Our target is a transglycosylase from Lactobacillaceae, with this sequence: MSKFKIKIATLLLLFGFSFGTLTDVTANLMPETTTTAQASSKVSKSQAKKIAEINKNLSKKQKAAKKWIAKRESGYNYSARNGRCYGRYQLLKSYLHGDYSPANQERVANNYVSGRYGTWTKAKRFWQSHHWY

We start from this antibody Fv: VH: DVQLQESGPSLVKPSQTLSLTCSVTGDINKNFVVSWIRKFPGNRLEYMGYVRHDGRKYYNPSLKSRISITRDTSKNQYYLDLNSVTTEDTATYYCANSAGEYWGQGTLVTVSA VL: DIVLTQSPATLSVTPGNSVSLSCRASQSIDDDLHWYQQKSHESPRLLIKYANEPESGIPSRFSGSGSGTDFTLSINSVETEDFGMYFCQQIYSRLRTFGGGTKLEIK

Folding the sequences together gives this model.
């Protein structure tokens, strides 16, 4: 289990928002430059099947915690951008290795959480204690 | 250990901007997040919001048009600005870390003509 | 907003006796509830995390229980330094909210 890679990802988010003094509280999930308030566009049927397969071994509780984090990080938006972070889970773009598809985001997020926290419920508790993961 | 301390004026006139500083010392990293909480007369606590190290913010919806929370990581300082204050903004203002483990001593701000 | 209702508002106790403080949430918040103590002229002190996990350094006479909507802080054999205000806080929603508090005072 390696914890070093996680610190680098969160570090890079800091410098994307030196102008984050706007008073709009509802924009906390996304940078103010991302004005898309509605849910991201629907994933294709092919991607949805892959996502279901990727998440099939997560318990109901773990899926709920994963969704909980997705809401806080991006508002469920697979196309969310914030500096070097991208997508529904706001992972470092380099972790996606050029594959920005929803399914790959789901897979990489599971691996990130497994490696750093072990479970999504532990990642949620970390987020609650720090306001990031 | 981590220490937080609020500073700023104790008296603010209605319609002005209330501005407070939270200074943080001790063993913290650049991902450290400060939240602002206030306690009204009568012991009601209200969570106000925070700013993340990545610049993303969260503000209590009841304050969203008036509040700004910012940080200066080179000084380990976090700032609260609340504009257009009224006497109903009279409270003791605290800064705390996200987990609630460390709190400043609190600063009473009175809004009065 | 998730409303936390604390009862009783005031609890008078003789040192050495045990007490229980109640916090009830307006909806299920799982175990996402913290308890704080605040003495006169002091800042809040985190006592119990996630309904039942004592913070480091908290005396063993403090314990928490409950989940969902009903939560209890128990103080076994109250000591004189325990008098003051007690607040619950939910961290389930993005907007964290506090209960109205229970004042623990000497009988």
């Amino acid at each position: 289990m390696s914890k070093f890679k996680i610190k680098i990802a969160t570090l890079l988010l800091l410098f994307g928002f030196s102008f984050g003094t706007l008073t709009d509280v509802t924009a906390n999930l996304m940078p103010e430059t991302t004005t898309t308030a509605q849910a991201s566009s629907k994933v294709s049927k092919s991607q949805a099947k892959k996502i279901a397969e990727i998440n099939k071994n997560l318990s109901k509780k773990q899926k709920a915690a994963k969704k909980w984090i997705a809401k806080r990080e991006s508002g469920y938006n697979y196309s969310a951008r914030n500096g070097r972070c991208y997508g529904r889970y706001q992972l470092l773009k380099s972790y996606l290795h050029g594959d920005y598809s929803p399914a790959n985001q789901e897979r990489v997020a599971n691996n990130y959480v497994s490696g750093r926290y072990g479970t999504w419920t532990k990642a949620k508790r970390f987020w609650q204690s720090h306001h990031w993961y | 250990d981590v220490q937080l301390q609020e500073s700023g004026p104790s008296l603010v006139k209605p319609s002005q901007t209330l501005s407070l500083t939270c200074s943080v010392t001790g063993d913290i990293n650049k991902n450290f997040v400060v939240s602002w909480i206030r306690k009204f007369p009568g012991n009601r606590l209200e969570y106000m919001g925070y700013v993340r190290h990545d610049g993303r913010k969260y503000y209590n919806p009841s304050l969203k048009s008036r509040i700004s929370i910012t940080r200066d990581t080179s000084k380990n300082q976090y700032y609260l600005d609340l504009n257009s204050v009224t006497t109903e903004d009279t409270a003791t203002y605290y800064c705390a870390n996200s987990a609630g483990e460390y709190w400043g001593q609190g600063t009473l701000v009175t809004v009065s003509a | 907003d998730i409303v936390l209702t604390q009862s009783p508002a005031t609890l008078s106790v003789t040192p050495g006796n045990s007490v229980s403080l109640s916090c009830r949430a307006s909806q299920s918040i799982d175990d996402d509830l913290h308890w704080y103590q605040q003495k006169s002229h002091e800042s809040p002190r985190l006592l119990i995390k996630y309904a039942n996990e004592p913070e480091s350094g908290i005396p063993s006479r403090f314990s928490g229980s409950g989940s969902g909507t009903d939560f209890t802080l128990s103080i076994n054999s109250v000591e004189t330094e325990d008098f003051g205000m007690y607040f619950c806080q939910q961290i389930y929603s993005r907007l964290r909210t506090f209960g109205g508090g229970t004042k623990l005072e000497i009988k």

Every structure and binding effect here is a computed prediction, and none has been measured.

We begin with heavy N31→K, numbering sequentially along each chain, and the predicted interaction gains strength over the starting design. In CDR-H1, the asparagine rests against target W132 and hydrogen-bonds to it through its own backbone. The lysine does the same, so the local contacts don't explain the gain. The pose does shift, and light Y50 picks up a hydrogen bond to target Q128, which may contribute. We keep the lysine, and this becomes our reference, the best design so far, on which the next substitution is made.

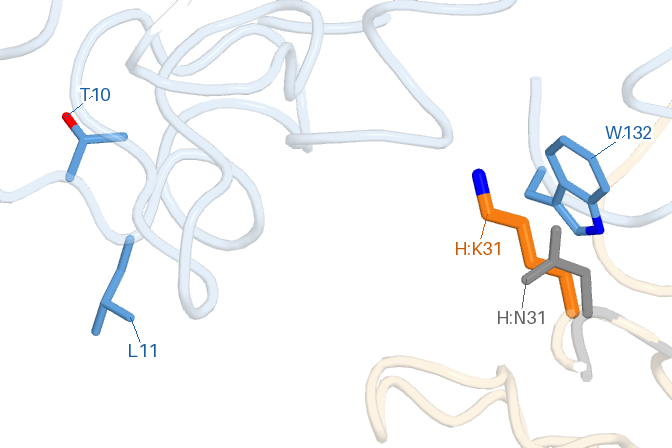
Heavy N31→K beside target T10, L11 and W132, with the old side chain in gray, the new one in orange and target residues in blue. Only one of the repeated predictions is pictured each time, with dashes for its possible hydrogen bonds; the text goes by what most predictions agree on, which may be fewer bonds.

The binder with heavy S98→G is predicted to underperform the reference. This CDR-H3 serine nestles against target S129, H130 and H131, hydrogen-bonding to the backbone of H130 and to H131. Glycine has no side chain to offer and only grazes that stretch. As the pose moves, heavy K31 also loses its backbone bond to target W132. The small hydroxyl side chain appears to be doing useful work, and the serine stays.

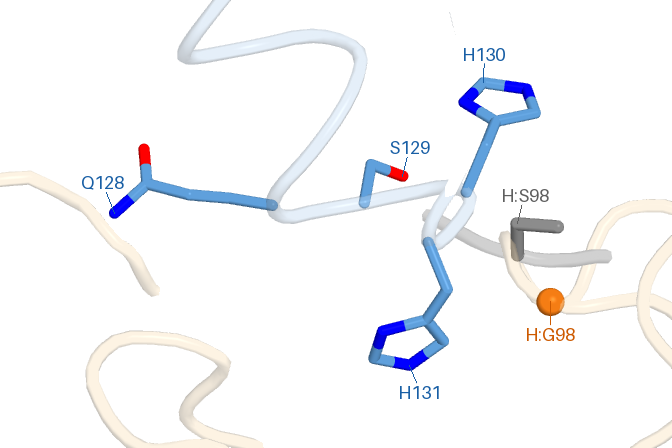
Heavy S98→G with target Q128, S129, H130 and H131.

It seems from the prediction that heavy R52→E, placed in the reference, is highly unfavorable to binding. The arginine, in CDR-H2, forms a salt bridge with target E73, hydrogen-bonds to the backbone of target H131 and leans on target W132. Glutamate gives up all of that and, in a shifted pose, lies against target W127. An acid is a poor partner for E73, and it cannot donate a hydrogen bond as arginine does, which plausibly explains the loss. We keep the arginine.

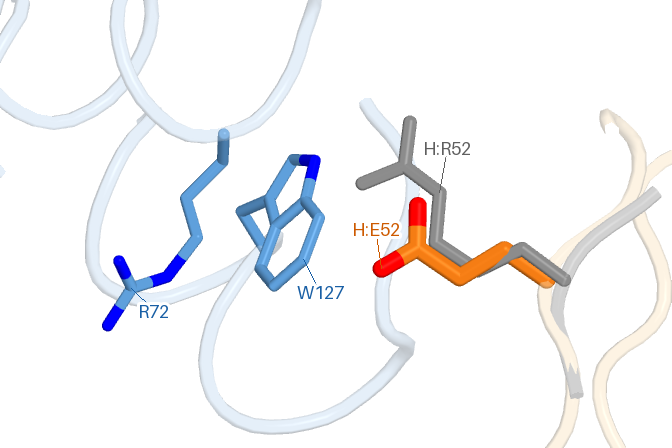
Heavy R52→E with target R72 and W127, the old binder laid onto the new pose.

Now it is heavy R52→L that we evaluate, and the result is modelled as a far looser binder than the reference. Leucine makes a nonpolar contact with target H131, but it supplies neither the salt bridge nor the hydrogen bond. Next door, heavy H53 comes away from target W132. Since an uncharged side chain also fares so badly, the trouble with glutamate probably goes beyond its negative charge to the loss of what arginine provides. The reference is unchanged.

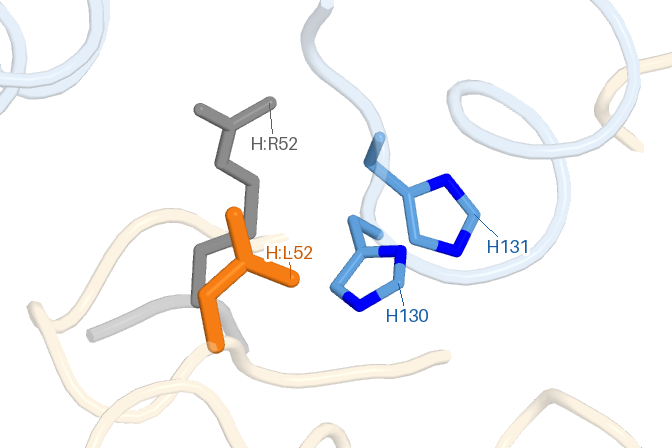
Heavy R52→L with target H130 and H131, the old binder laid onto the new pose.

Next comes light Y92→R, with predicted binding probably indistinguishable from the reference. The tyrosine, in CDR-L3, uses its backbone to hydrogen-bond to target W68 and R72, whereas the arginine finds no lasting contact. Elsewhere the shifted pose makes trades: heavy E101 gains a hydrogen bond to target H130, for example, while heavy Y47 loses its bond to target H131. These changes may roughly cancel, and we don't take up the substitution.

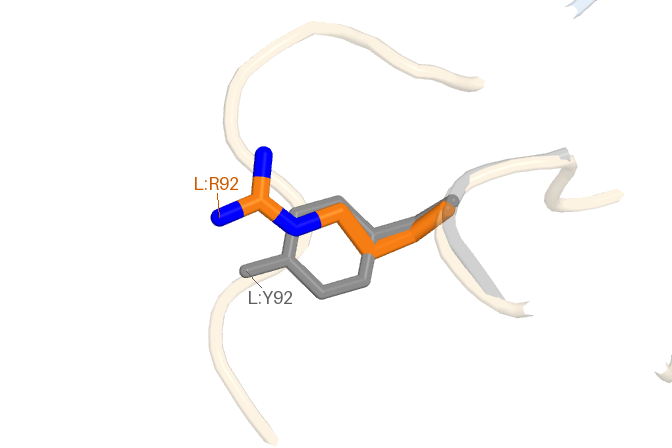
Light Y92→R, the old binder laid onto the new pose, with no target residue near enough to draw.

The heavy S35→T/R52→S variant is compared with the reference, and its computed binding is far worse. Heavy S35, in CDR-H1, only brushes target H131, and threonine makes no stable contact there. Serine at heavy 52 makes none either, presumably being too short to reach the arginine's partners. We can't separate these substitutions, although the earlier rounds at heavy 52 make the missing arginine the likelier cause. Neither is carried forward.

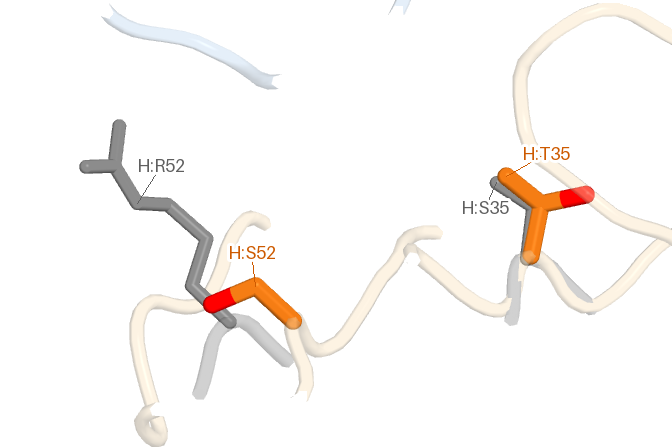
Heavy S35→T/R52→S, the old binder laid onto the new pose, with no target residue near enough to draw.

With heavy S98→L, the predicted interaction loses a great deal of strength against the reference. Where the serine fits closely against target S129 through H131, the leucine variant cannot be placed on the target with any confidence, so we have no new contacts to read. A reasonable guess is that a bulky, nonpolar side chain doesn't fit this tight, polar spot. We stay with serine.

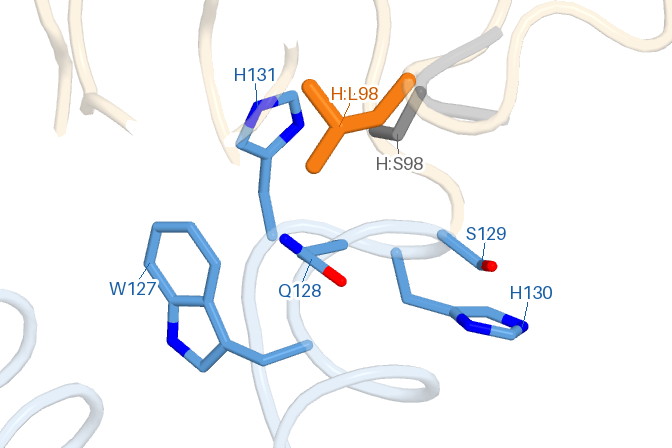
Heavy S98→L with target W127, Q128, S129, H130 and H131, the variant laid onto the earlier design's pose.

The binder with heavy S98→D is expected to fall far short of the reference. Aspartate still hydrogen-bonds to target H131, but it loses the serine's close fit and the bond to the backbone of target H130. The pose shifts, and the salt bridge between heavy R52 and target E73 breaks too. Taking glycine, leucine and aspartate together, we can infer that this position suits a small, uncharged side chain that can hydrogen-bond. Serine keeps its place.

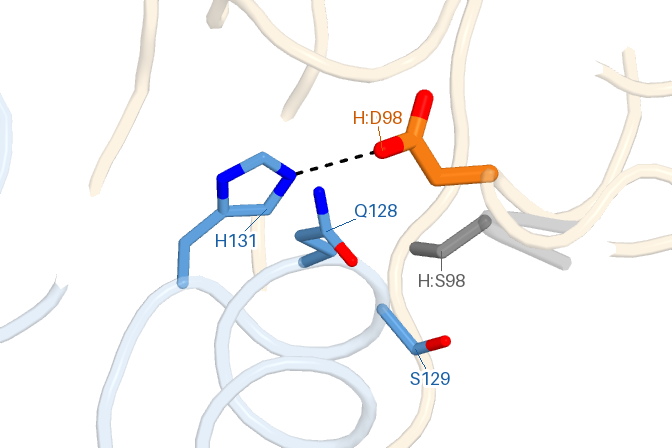
Heavy S98→D with target Q128, S129 and H131, the old binder laid onto the new pose.

It seems that light Y92→E, placed in the reference, is favorable to predicted binding. Glutamate preserves the backbone hydrogen bonds to target W68 and R72, and it adds a side-chain hydrogen bond to W68 and a salt bridge with target K124. Recall that neither tyrosine nor arginine makes such side-chain contacts here. An acid probably suits the position because it can pair with the lysine and accept a hydrogen bond from the tryptophan ring. Light E92 joins heavy K31 in the reference.

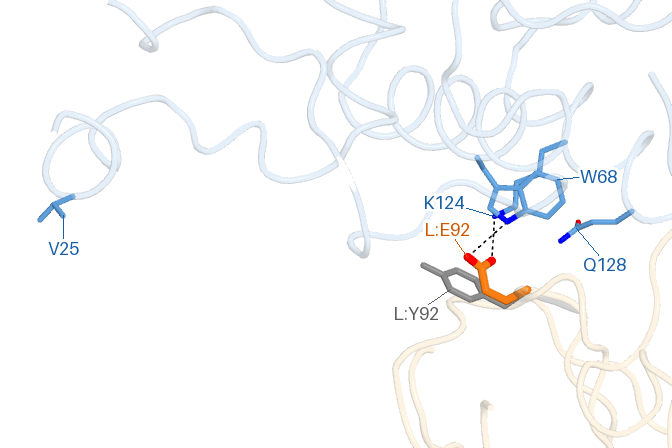
Light Y92→E with target V25, W68, K124 and Q128.

In this round it is light D32→W that we evaluate, and the result is a looser predicted binder than the reference. The CDR-L1 aspartate has a salt bridge with target K124 and a hydrogen bond to target Q128. Tryptophan exchanges these for packing against target R125 and Q128, and the pose moves. The large ring apparently doesn't make up for the polar contacts it displaces, so we leave it behind.

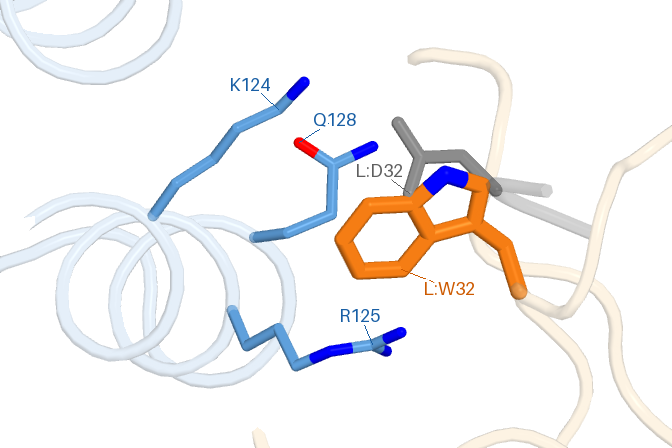
Light D32→W with target K124, R125 and Q128.

Now consider light D32→S/R94→D, which by prediction is probably tighter than the reference. Serine at light 32 keeps the hydrogen bond to target Q128 but gives up the salt bridge with target K124, a lysine that light E92 still engages. In CDR-L3, light R94 lies against target R72 and bonds to its backbone, putting like charges side by side. Aspartate forms a salt bridge with that arginine instead. Light Y50 also gains a hydrogen bond to target S129, while heavy Y47 loses its bond to target H131. The charge reversal is an appealing explanation, but neither substitution is tested alone, so the credit belongs to the pair. Both enter the reference.

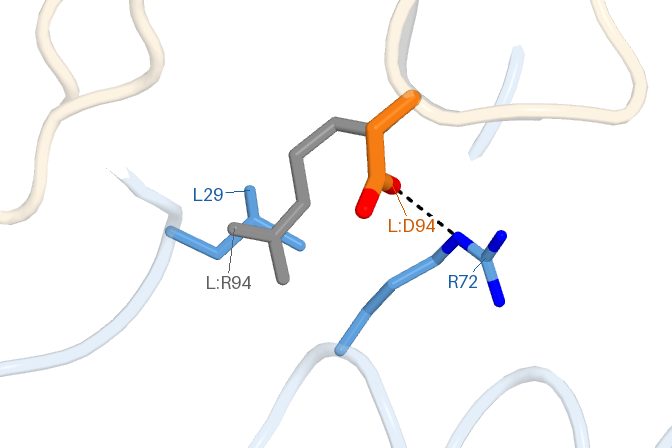
Light R94→D with target L29 and R72, the old binder laid onto the new pose.

The heavy K57→E variant is weighed against the reference, and its computed binding is about equivalent. This CDR-H2 lysine only skims target N28 and L29, and after a shift in pose the glutamate rests against target I6. Neither residue has a charged partner on the target, which may be why reversing the charge matters so little. The lysine remains.

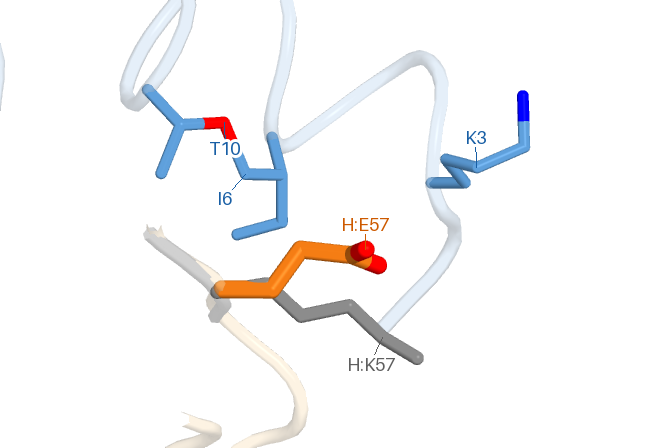
Heavy K57→E with target K3, I6 and T10, the old binder laid onto the new pose.

With heavy D54→G/light Y50→K, the modelled interaction loses much of its strength against the reference. Heavy 54, in CDR-H2, hardly reaches target N82 as either aspartate or glycine. Light Y50, in CDR-L2, lies along target R125 and hydrogen-bonds to its backbone and to target S129. Lysine still touches R125 and finds a bond to target Q128, but it loses the tyrosine's hydrogen bonds and brings a positive charge close to that arginine. The binder adopts a different pose. Repulsion is a plausible cause, though glycine could also loosen its own loop, and this round can't tell the effects apart. We keep neither.

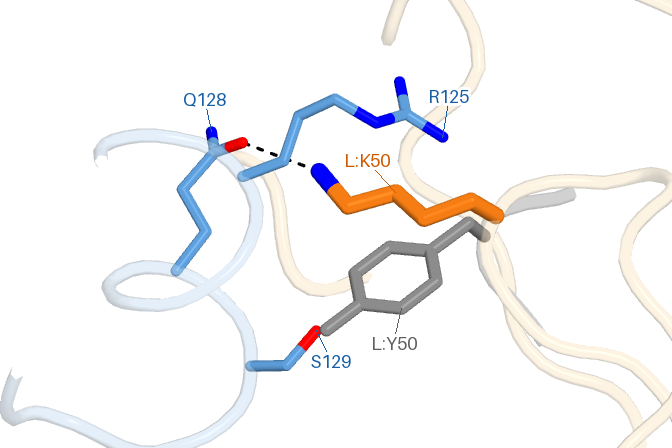
Light Y50→K with target R125, Q128 and S129.

The binder with light I91→M is predicted to roughly match the reference. At this CDR-L3 position, isoleucine and methionine both press against target Q128 and hydrogen-bond to it through their own backbone, so either side chain seems able to do the job. Light D94 gains a salt bridge with target K71 in the shifted pose, without any evident benefit. Isoleucine stays.

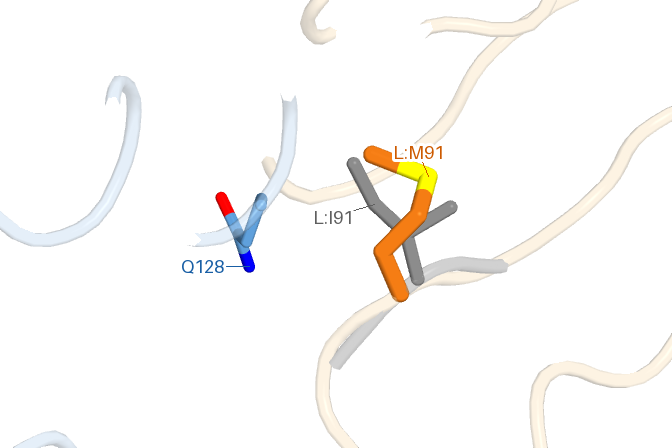
Light I91→M with target Q128.

Our best design overall therefore carries heavy N31→K and light D32→S/Y92→E/R94→D. It is predicted to bind far better than the starting design, and its interface is modelled with confidence.

Here is its sequence: VH: DVQLQESGPSLVKPSQTLSLTCSVTGDINKKFVVSWIRKFPGNRLEYMGYVRHDGRKYYNPSLKSRISITRDTSKNQYYLDLNSVTTEDTATYYCANSAGEYWGQGTLVTVSA VL: DIVLTQSPATLSVTPGNSVSLSCRASQSIDDSLHWYQQKSHESPRLLIKYANEPESGIPSRFSGSGSGTDFTLSINSVETEDFGMYFCQQIESDLRTFGGGTKLEIK

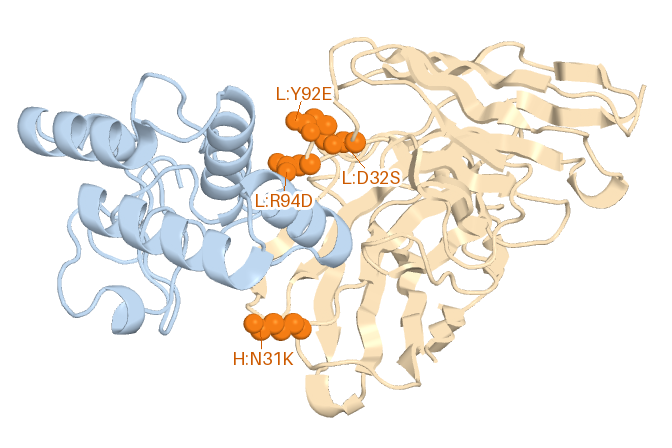
The whole final complex, with the target in pale blue, the binder in pale orange and the side chains that differ from the start as orange spheres.

So what does this target want from a binder? On the heavy chain, the predictions favor arginine at 52, reaching both target E73 and the backbone of target H131, and a small, neutral serine at 98, fitted against target S129 through H131. Every replacement tried at either position lowers predicted binding. Heavy R56 also pairs with target E73, though no round tests it, and lysine is preferred to asparagine at heavy 31, beside target W132, for reasons that remain unclear.

On the light chain, the predictions favor acids facing the target's basic residues: light E92 at target K124, and light D94 at target R72, the latter in company with a small, polar serine at light 32. Light D31 and E53 pair with target R125, and light R96 bonds to target Q128 and H131, all untested. Tyrosine looks worth keeping at light 50, while light 91 accepts isoleucine or methionine.

The predictions argue against removing the arginine at heavy 52, against glycine, bulk or an acid at heavy 98, against a large ring at light 32 and, less certainly, against a positive charge at light 50. They favor adding an acid where a basic target residue can pair with it, provided the central hydrogen bonds stay intact.